Stepwise redesign of a nanobody against chloroplastic translation initiation factor IF-1

The target was chloroplastic translation initiation factor IF-1 from Lamiales, possibly a single domain of it, and the binder was a nanobody. Residues are numbered sequentially along each chain shown.

Target sequence: MTEQKWIHEGLITESLPNGMFRVQLDNGDVVLGYISGKIRRSFIRILPGDKVKIEGSRYDSTRGRIIYRLPKKDSKDSKKDSKDSKKDSKD

Starting nanobody, the first working design: QVKLEESGGGLVQAGGSLRLSCAASGSIFSFINMGWFRQAPGKEREFVADIRTGTGNTYYADSVKGRFTIYRDNYKNTVYLQMNSLKPEDTAVYYCNAVDVRTAEDYWGQGTQVTVSS

A model of the two together, with the target as the first chain:
Amino acid sequence: MTEQKWIHEGLITESLPNGMFRVQLDNGDVVLGYISGKIRRSFIRILPGDKVKIEGSRYDSTRGRIIYRLPKKDSKDSKKDSKDSKKDSKD
Amino acid sequence: QVKLEESGGGLVQAGGSLRLSCAASGSIFSFINMGWFRQAPGKEREFVADIRTGTGNTYYADSVKGRFTIYRDNYKNTVYLQMNSLKPEDTAVYYCNAVDVRTAEDYWGQGTQVTVSS
């Protein structure tokens, strides 16, 4: 199993037709991702800006299955919320 | 209306070399990759090698590592597969493949026959 599969962390950069996503991997490559049955059944939406774990076969290096969405910390909304929460109350 | 055209196949003795070419034509070229698959009679199509457009990273099936080299001529949207130290088990129809980054569509060439005799 492990020799026939690879797993990378990736950033979703764009939603594409037919339920596909453009994913920039941690090694710099761009691949196509599709959601796993687990994600689909959990009603998790995958959006540009999300970080994901994606697995694929070394026999199809351009496509991979998005197996889960990583905790959201690099979205602009998250960063904006972090900046707002840094304010100290002063009286 | 992307079109992939392969060339360079043929008959060669074991230990010999061939270079395959795949030229892409059409109005828009935003491929994630360009690469090669092969299919021997009675077997499933299998990955051989590809090159990534953005990074230039190359990837090879284990069965061809060290013997095959993929490289790209960005000037003409052409990819090449240099096949050295050919073995009879490399006999197959070799297909060029590219994946469109915007539509996620596969494009396939018509295939070129490579036959390696002992």

The structures and all the effects on binding described here are computed; they are best read as reasonable guesses from a structure prediction model, and nothing was measured.

The first candidate carried three mutations in the binder, Asn33 to Phe, Tyr59 to Leu and Val99 to Phe. It was far less likely to bind, by the model, and the working design was kept. In that design, Asn33 in CDR1 and Val99 in CDR3 both lay against target Thr62, while Tyr59 in CDR2 hydrogen-bonded to target Asn27 and Asp29. The model found no reliable placement for the replacements. Two bulky aromatic rings may have been too large for the space around Thr62, and leucine cannot make tyrosine's hydrogen bonds, but the three effects cannot be separated.

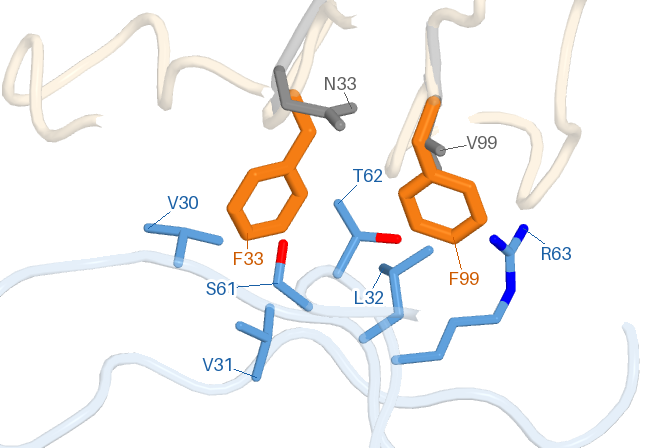
Asn33 to Phe and Val99 to Phe, laid onto the earlier design's pose, with the old side chains in gray, the new ones in orange and target residues Val30, Val31, Leu32, Ser61, Thr62 and Arg63 in blue. These views use one predicted model apiece and draw its polar contacts as dashes; a bond that most other predictions lack is treated as absent in the text.

The next candidate combined Asn33 to Phe, Tyr59 to Asn and Asp106 to Ser. Its predicted affinity fell sharply, and the working design stood. Asp106, in CDR3, had formed a salt bridge with target Arg63. Serine has no charge with which to replace it, which is a plausible part of the loss, although Phe33 was present again and no confident interface was modelled for any of the three.

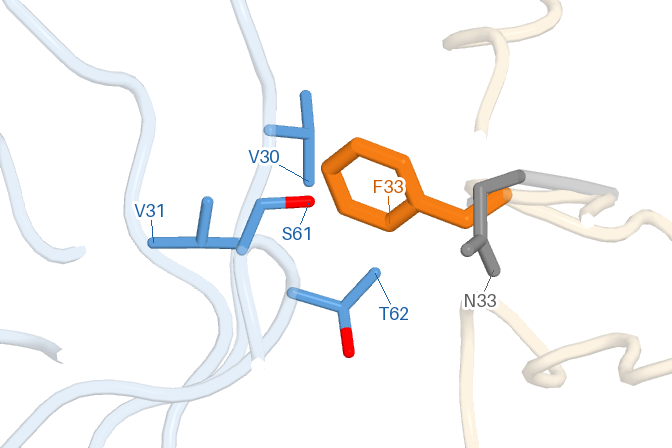
Asn33 to Phe, laid onto the earlier design's pose, near target residues Val30, Val31, Ser61 and Thr62.

A single mutation followed, Val99 to Trp. The calculation strongly disfavored it, and valine was retained. Val99 was a small nonpolar side chain resting on target Thr62; with tryptophan in its place, the model no longer produced a trustworthy contact. Because nothing else had changed, the loss belongs to this substitution, and the likeliest reason is size.

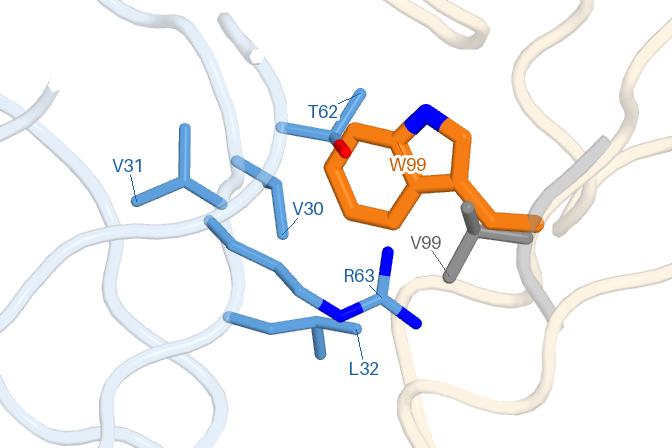
Val99 to Trp, laid onto the earlier design's pose, near target residues Val30, Val31, Leu32, Thr62 and Arg63.

In the next candidate, Arg52 in CDR2 was changed to Lys. This scored above the working design and replaced it. Arginine had formed a salt bridge with target Asp29 and a hydrogen bond to the backbone of Ser61. Lysine still lay against Asp29, kept the bond to the Ser61 backbone, added one to the Ser61 side chain and touched Val31. The positive charge was thus preserved beside an acidic residue, and the shorter list of salt bridges was perhaps offset by the added contacts with Ser61.

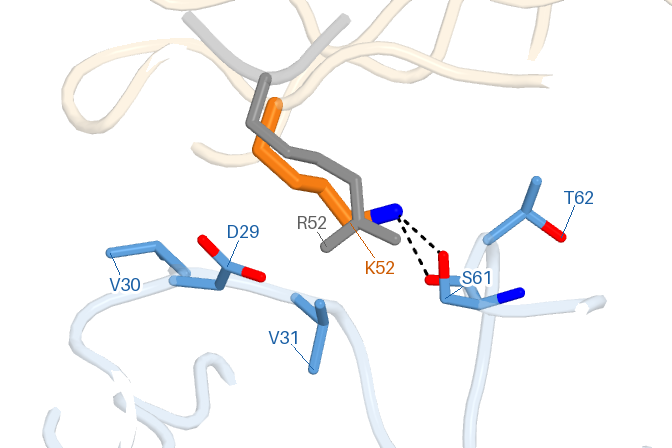
Arg52 to Lys, near target residues Asp29, Val30, Val31, Ser61 and Thr62.

With Lys52 in place, Thr55 to His, Tyr59 to Ile and Val101 to Asp were introduced together. The result was a large predicted loss, so none was adopted. Thr55 had hydrogen-bonded to target Asp29 and lain against Gly28, and Val101 had rested on Val30. All three replacements lacked a confident position. A charged aspartate suits a nonpolar neighbor such as Val30 poorly, and isoleucine cannot hydrogen-bond through its side chain, but the share of each mutation is unknown.

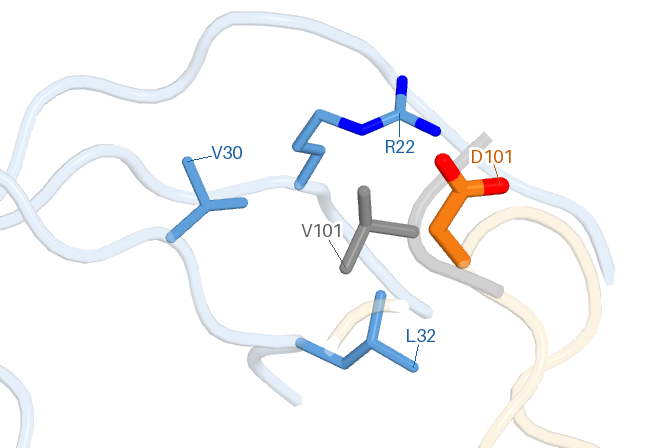
Val101 to Asp, near target residues Arg22, Val30 and Leu32.

Val101 was then changed to Ile alone. The model saw essentially no difference, and valine stayed. Both side chains lay against target Val30, and the backbone of residue 101 kept its hydrogen bond to Arg22. The two are similar nonpolar groups, which fits the unchanged outcome.

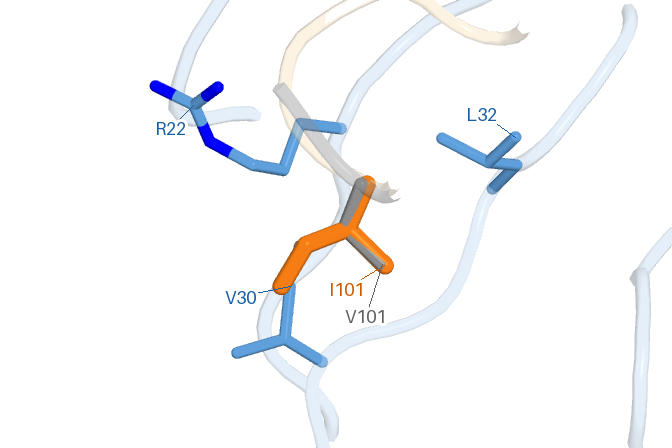
Val101 to Ile, near target residues Arg22, Val30 and Leu32.

Phe29 to Ser, in CDR1, was the next mutation. It left predicted binding about level, and the working design was unchanged. Neither side chain had a steady contact with the target. Nearby, Asn33 exchanged a hydrogen bond to the Val30 backbone for one to Thr62, and some CDR3 contacts disappeared; these gains and losses may have cancelled.

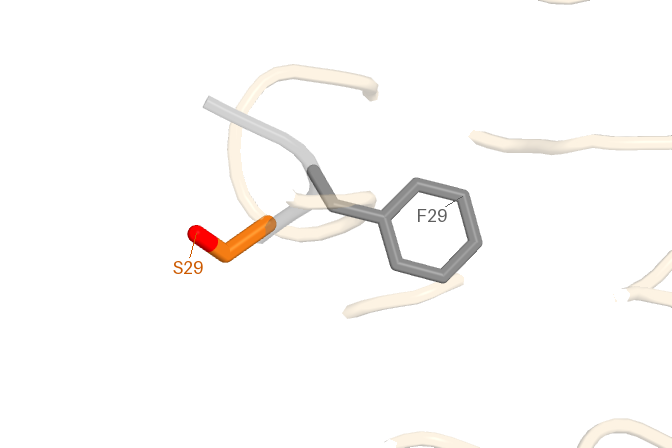
Phe29 to Ser, with no target residue close enough to be drawn.

Another candidate brought together Tyr59 to His, Val99 to Ile and Val101 to Ser. It scored about the same as the working design and was not carried forward. His59 lay against target Ser61 instead of bonding to Asn27 and Asp29, Ile99 sat on Thr62 where Val99 had been modelled on Leu32, and Ser101 rested on Arg22. As a set, the changes were tolerated, perhaps because each new side chain still found a neighbor on the target, though opposing effects could be hidden in the total.

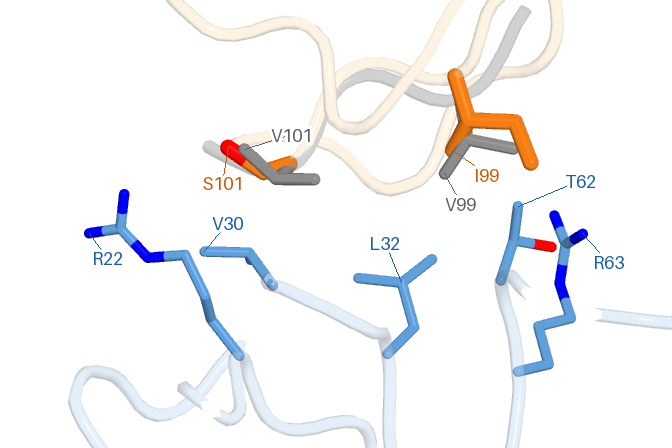
Val99 to Ile and Val101 to Ser, near target residues Arg22, Val30, Leu32, Thr62 and Arg63.

Three mutations away from the direct contacts came next: Ile28 to Thr, Phe29 to Ser and Thr53 to Ser. Together they were favored by the calculation, and all three entered the working design. None of these positions touched the target steadily before or after. Ile32 gained contacts with target Val30 and Thr62, and Asn33 settled on Thr62, while Val101 lost its contacts with Arg22 and Val30. Phe29 to Ser had been neutral alone, so the gain probably came from the other two or from the combination; the contacts do not decide which.

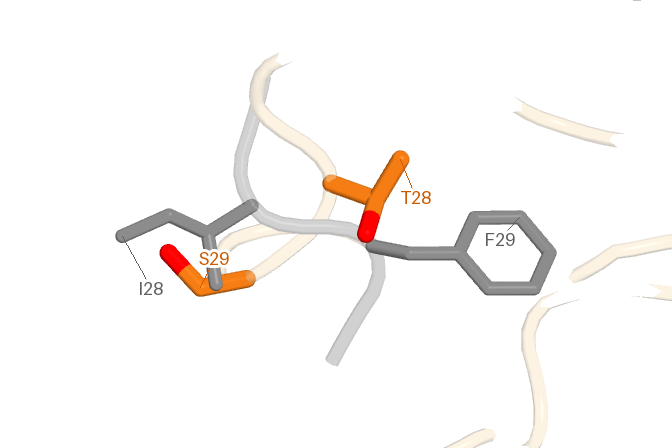
Ile28 to Thr and Phe29 to Ser, with no target residue close enough to be drawn.

Asp50, in CDR2, was then changed to Ser. The candidate was far less likely to bind, by the model, and aspartate was kept. Asp50 had hydrogen-bonded to target Ser61, whereas the new serine made only marginal contact with it. The shorter, uncharged side chain probably could not replace that interaction, and since the mutation stood alone, the loss can be assigned to it.

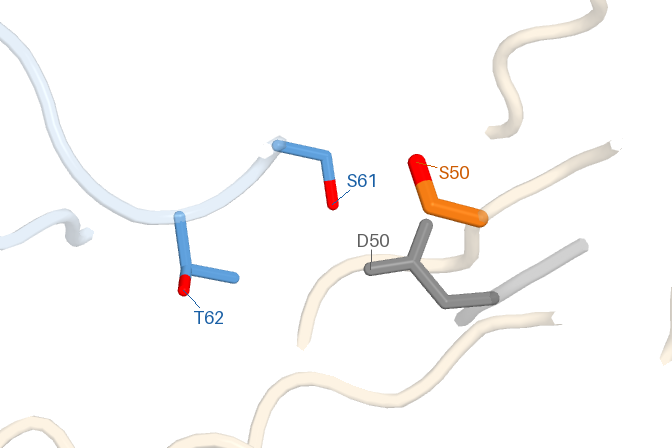
Asp50 to Ser, near target residues Ser61 and Thr62.

The following candidate held Asp50 to Asn, Tyr59 to Gly and Asp100 to Ser. It scored far below the working design, which was retained. Asn50 is polar but uncharged, Gly59 has no side chain with which to reach Asn27 or Asp29, and Asp100 had no steady contact to lose. The model gave no dependable positions for the new residues, so the damage cannot be divided among them, though losing the acid at position 50 is a reasonable suspect.

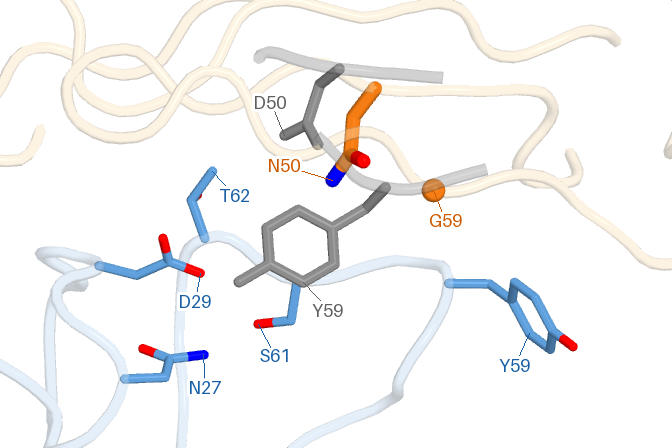
Asp50 to Asn and Tyr59 to Gly, near target residues Asn27, Asp29, Tyr59, Ser61 and Thr62.

Asp50 to Leu, Asn57 to Phe and Val99 to His were tested together. A steep predicted loss followed, and none was kept. Asp50 and Asn57 had supplied hydrogen bonds to target Ser61 and Asp29, respectively. Leucine and phenylalanine have nonpolar side chains that cannot supply them, which may explain much of the result; the part played by His99 remains open.

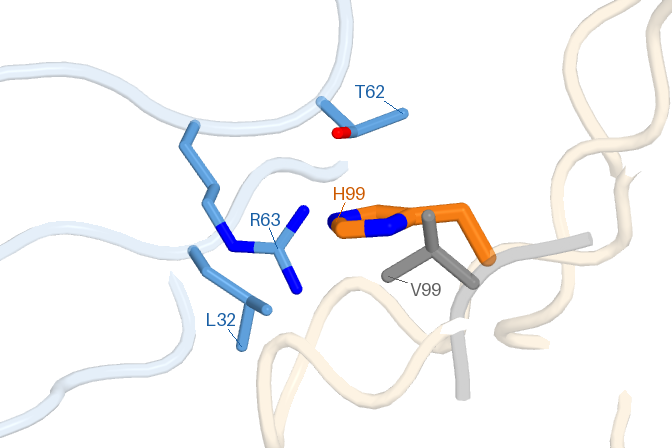
Val99 to His, laid onto the earlier design's pose, near target residues Leu32, Thr62 and Arg63.

The next set was Phe31 to Leu, Ile32 to Leu and Lys52 to Arg. Its predicted affinity fell, and the working design held. Leu32 of the binder touched target Leu32 and Thr62 but gave up Val30. Arg52 regained the salt bridge with Asp29 and kept both hydrogen bonds to Ser61, yet the candidate was still worse. The listed contacts do not explain this, although the direction agrees with the earlier preference for lysine at position 52.

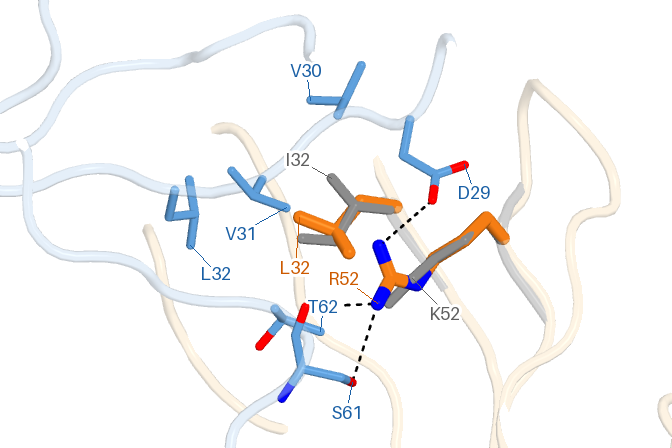
Ile32 to Leu and Lys52 to Arg, near target residues Asp29, Val30, Val31, Leu32, Ser61 and Thr62.

Tyr59 to Gln and Asp106 to Tyr formed the next pair. The calculation disfavored it, and both original residues remained. Gln59 made only slight contact with target Arg58 and Ser61. Tyr106 still lay on Arg63, but without a negative charge it could not keep the salt bridge, a likely though not isolated cause of the loss.

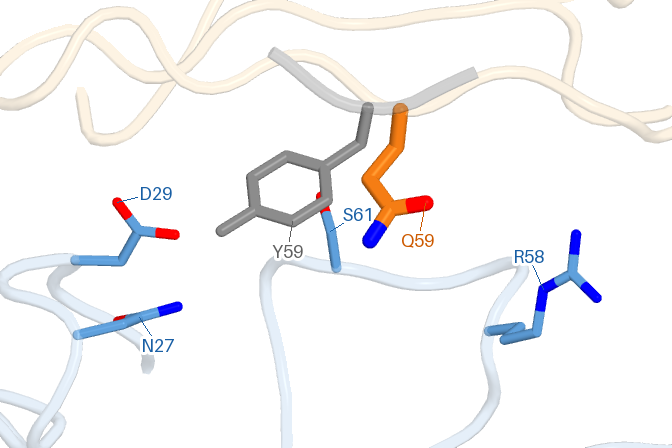
Tyr59 to Gln, near target residues Asn27, Asp29, Arg58 and Ser61.

Val101 to Ile was tested again, now in the updated background. Once more there was no meaningful predicted change, and valine stayed. Isoleucine kept the contacts with target Arg22 and Leu32 and added Leu16, an extension consistent with its slightly larger nonpolar side chain, but of no evident benefit.

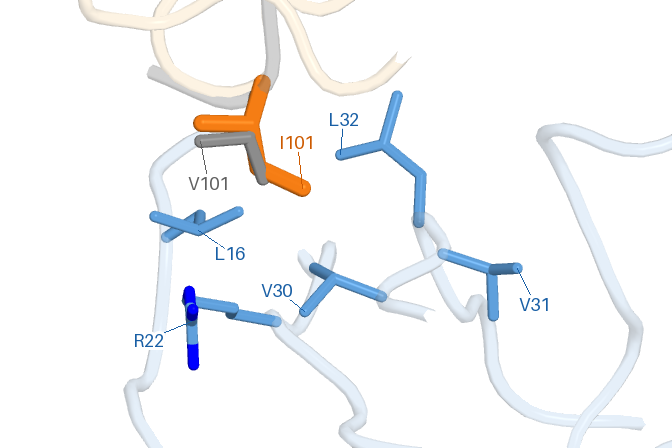
Val101 to Ile, near target residues Leu16, Arg22, Val30, Val31 and Leu32.

Val101 to Ile was next joined by Tyr59 to Asn. This pair was more likely to bind, by the model, and both mutations were carried forward. Ile101 held the same neighbors as valine, while Asn59 lost tyrosine's contacts with Asn27 and Asp29 and only grazed Ser61. Because isoleucine alone had been neutral, asparagine, or its pairing with isoleucine, probably mattered. The direct contacts at position 59 do not show why.

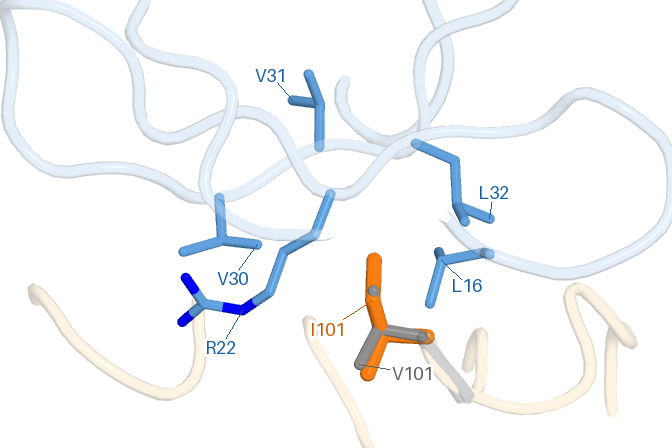
Val101 to Ile, near target residues Leu16, Arg22, Val30, Val31 and Leu32.

Asp100 to His was tried alone in CDR3. The model predicted a large loss, and aspartate was kept. Both side chains made only faint contact with target Leu32, so direct contact does not account for the result. Removing a negative charge may have mattered indirectly: the binder's Arg102 now lay near the like-charged target Arg22.

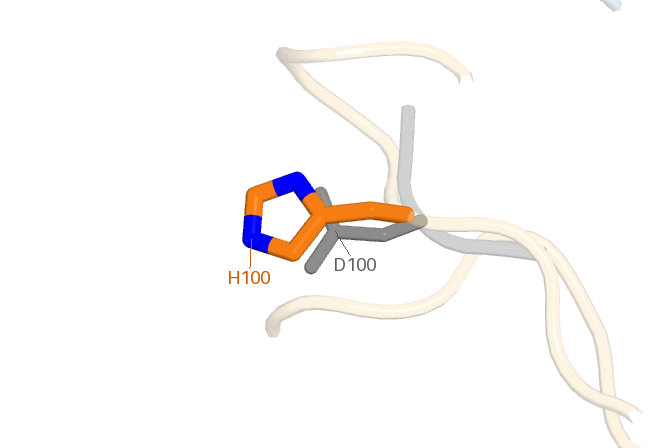
Asp100 to His, with no target residue close enough to be drawn.

The last candidate paired Val99 to Ile with Asp106 to Leu. It was strongly disfavored by the calculation, leaving the working design in place. Ile99 still touched Arg63 and moved from Thr62 to Leu32, whereas Leu106 had no steady contact. The whole pose shifted, and a new salt bridge between the binder's Glu46 and target Arg58 did not compensate. Loss of the charge facing Arg63 is the simplest explanation, though the pair was not separated.

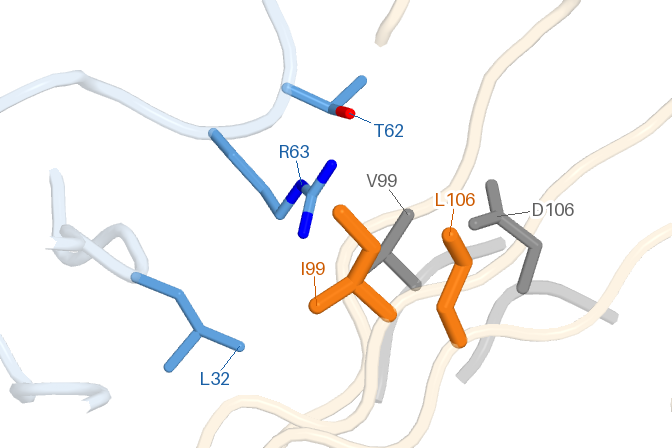
Val99 to Ile and Asp106 to Leu, near target residues Leu32, Thr62 and Arg63.

The best design overall was therefore the one carrying Ile28 to Thr, Phe29 to Ser, Arg52 to Lys, Thr53 to Ser, Tyr59 to Asn and Val101 to Ile. It scored far above the starting nanobody, with an interface modelled at moderate confidence.

Final design: QVKLEESGGGLVQAGGSLRLSCAASGSTSSFINMGWFRQAPGKEREFVADIKSGTGNTNYADSVKGRFTIYRDNYKNTVYLQMNSLKPEDTAVYYCNAVDIRTAEDYWGQGTQVTVSS

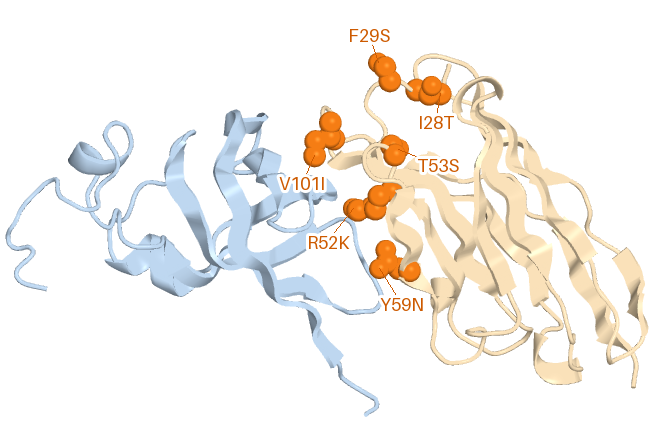
The whole final complex, with the target in pale blue, the binder in pale orange and the side chains that differ from the start as orange spheres.

Taken together, the predictions favor a binder that matches the target's charged and polar groups and places compact side chains between them. Position 50 needs an acid near target Ser61; serine alone was costly there. Position 52 needs a positive charge near Asp29 and Ser61, with lysine preferred to arginine. Thr55 and Asn57 also bond to Asp29, and their replacements appeared only in losing combinations. At position 106, an acid facing Arg63 is the safest choice, since every set that removed it lost, though never in isolation. Position 99 wants a small nonpolar residue near Thr62 and Arg63: tryptophan clearly failed, phenylalanine and histidine failed in company, and isoleucine remains unresolved. Position 101 accepts valine or isoleucine equally, while aspartate is doubtful. Ile32 and Asn33 are best kept beside Val30 and Thr62, with phenylalanine at 33 a poor prospect. Position 59 can give up tyrosine, and asparagine looked useful with Ile101. Asp100 should stay, even though its contacts do not reveal why. What the predictions advise against, above all, is bulk at position 99 and the loss of acids at positions 50 and 100.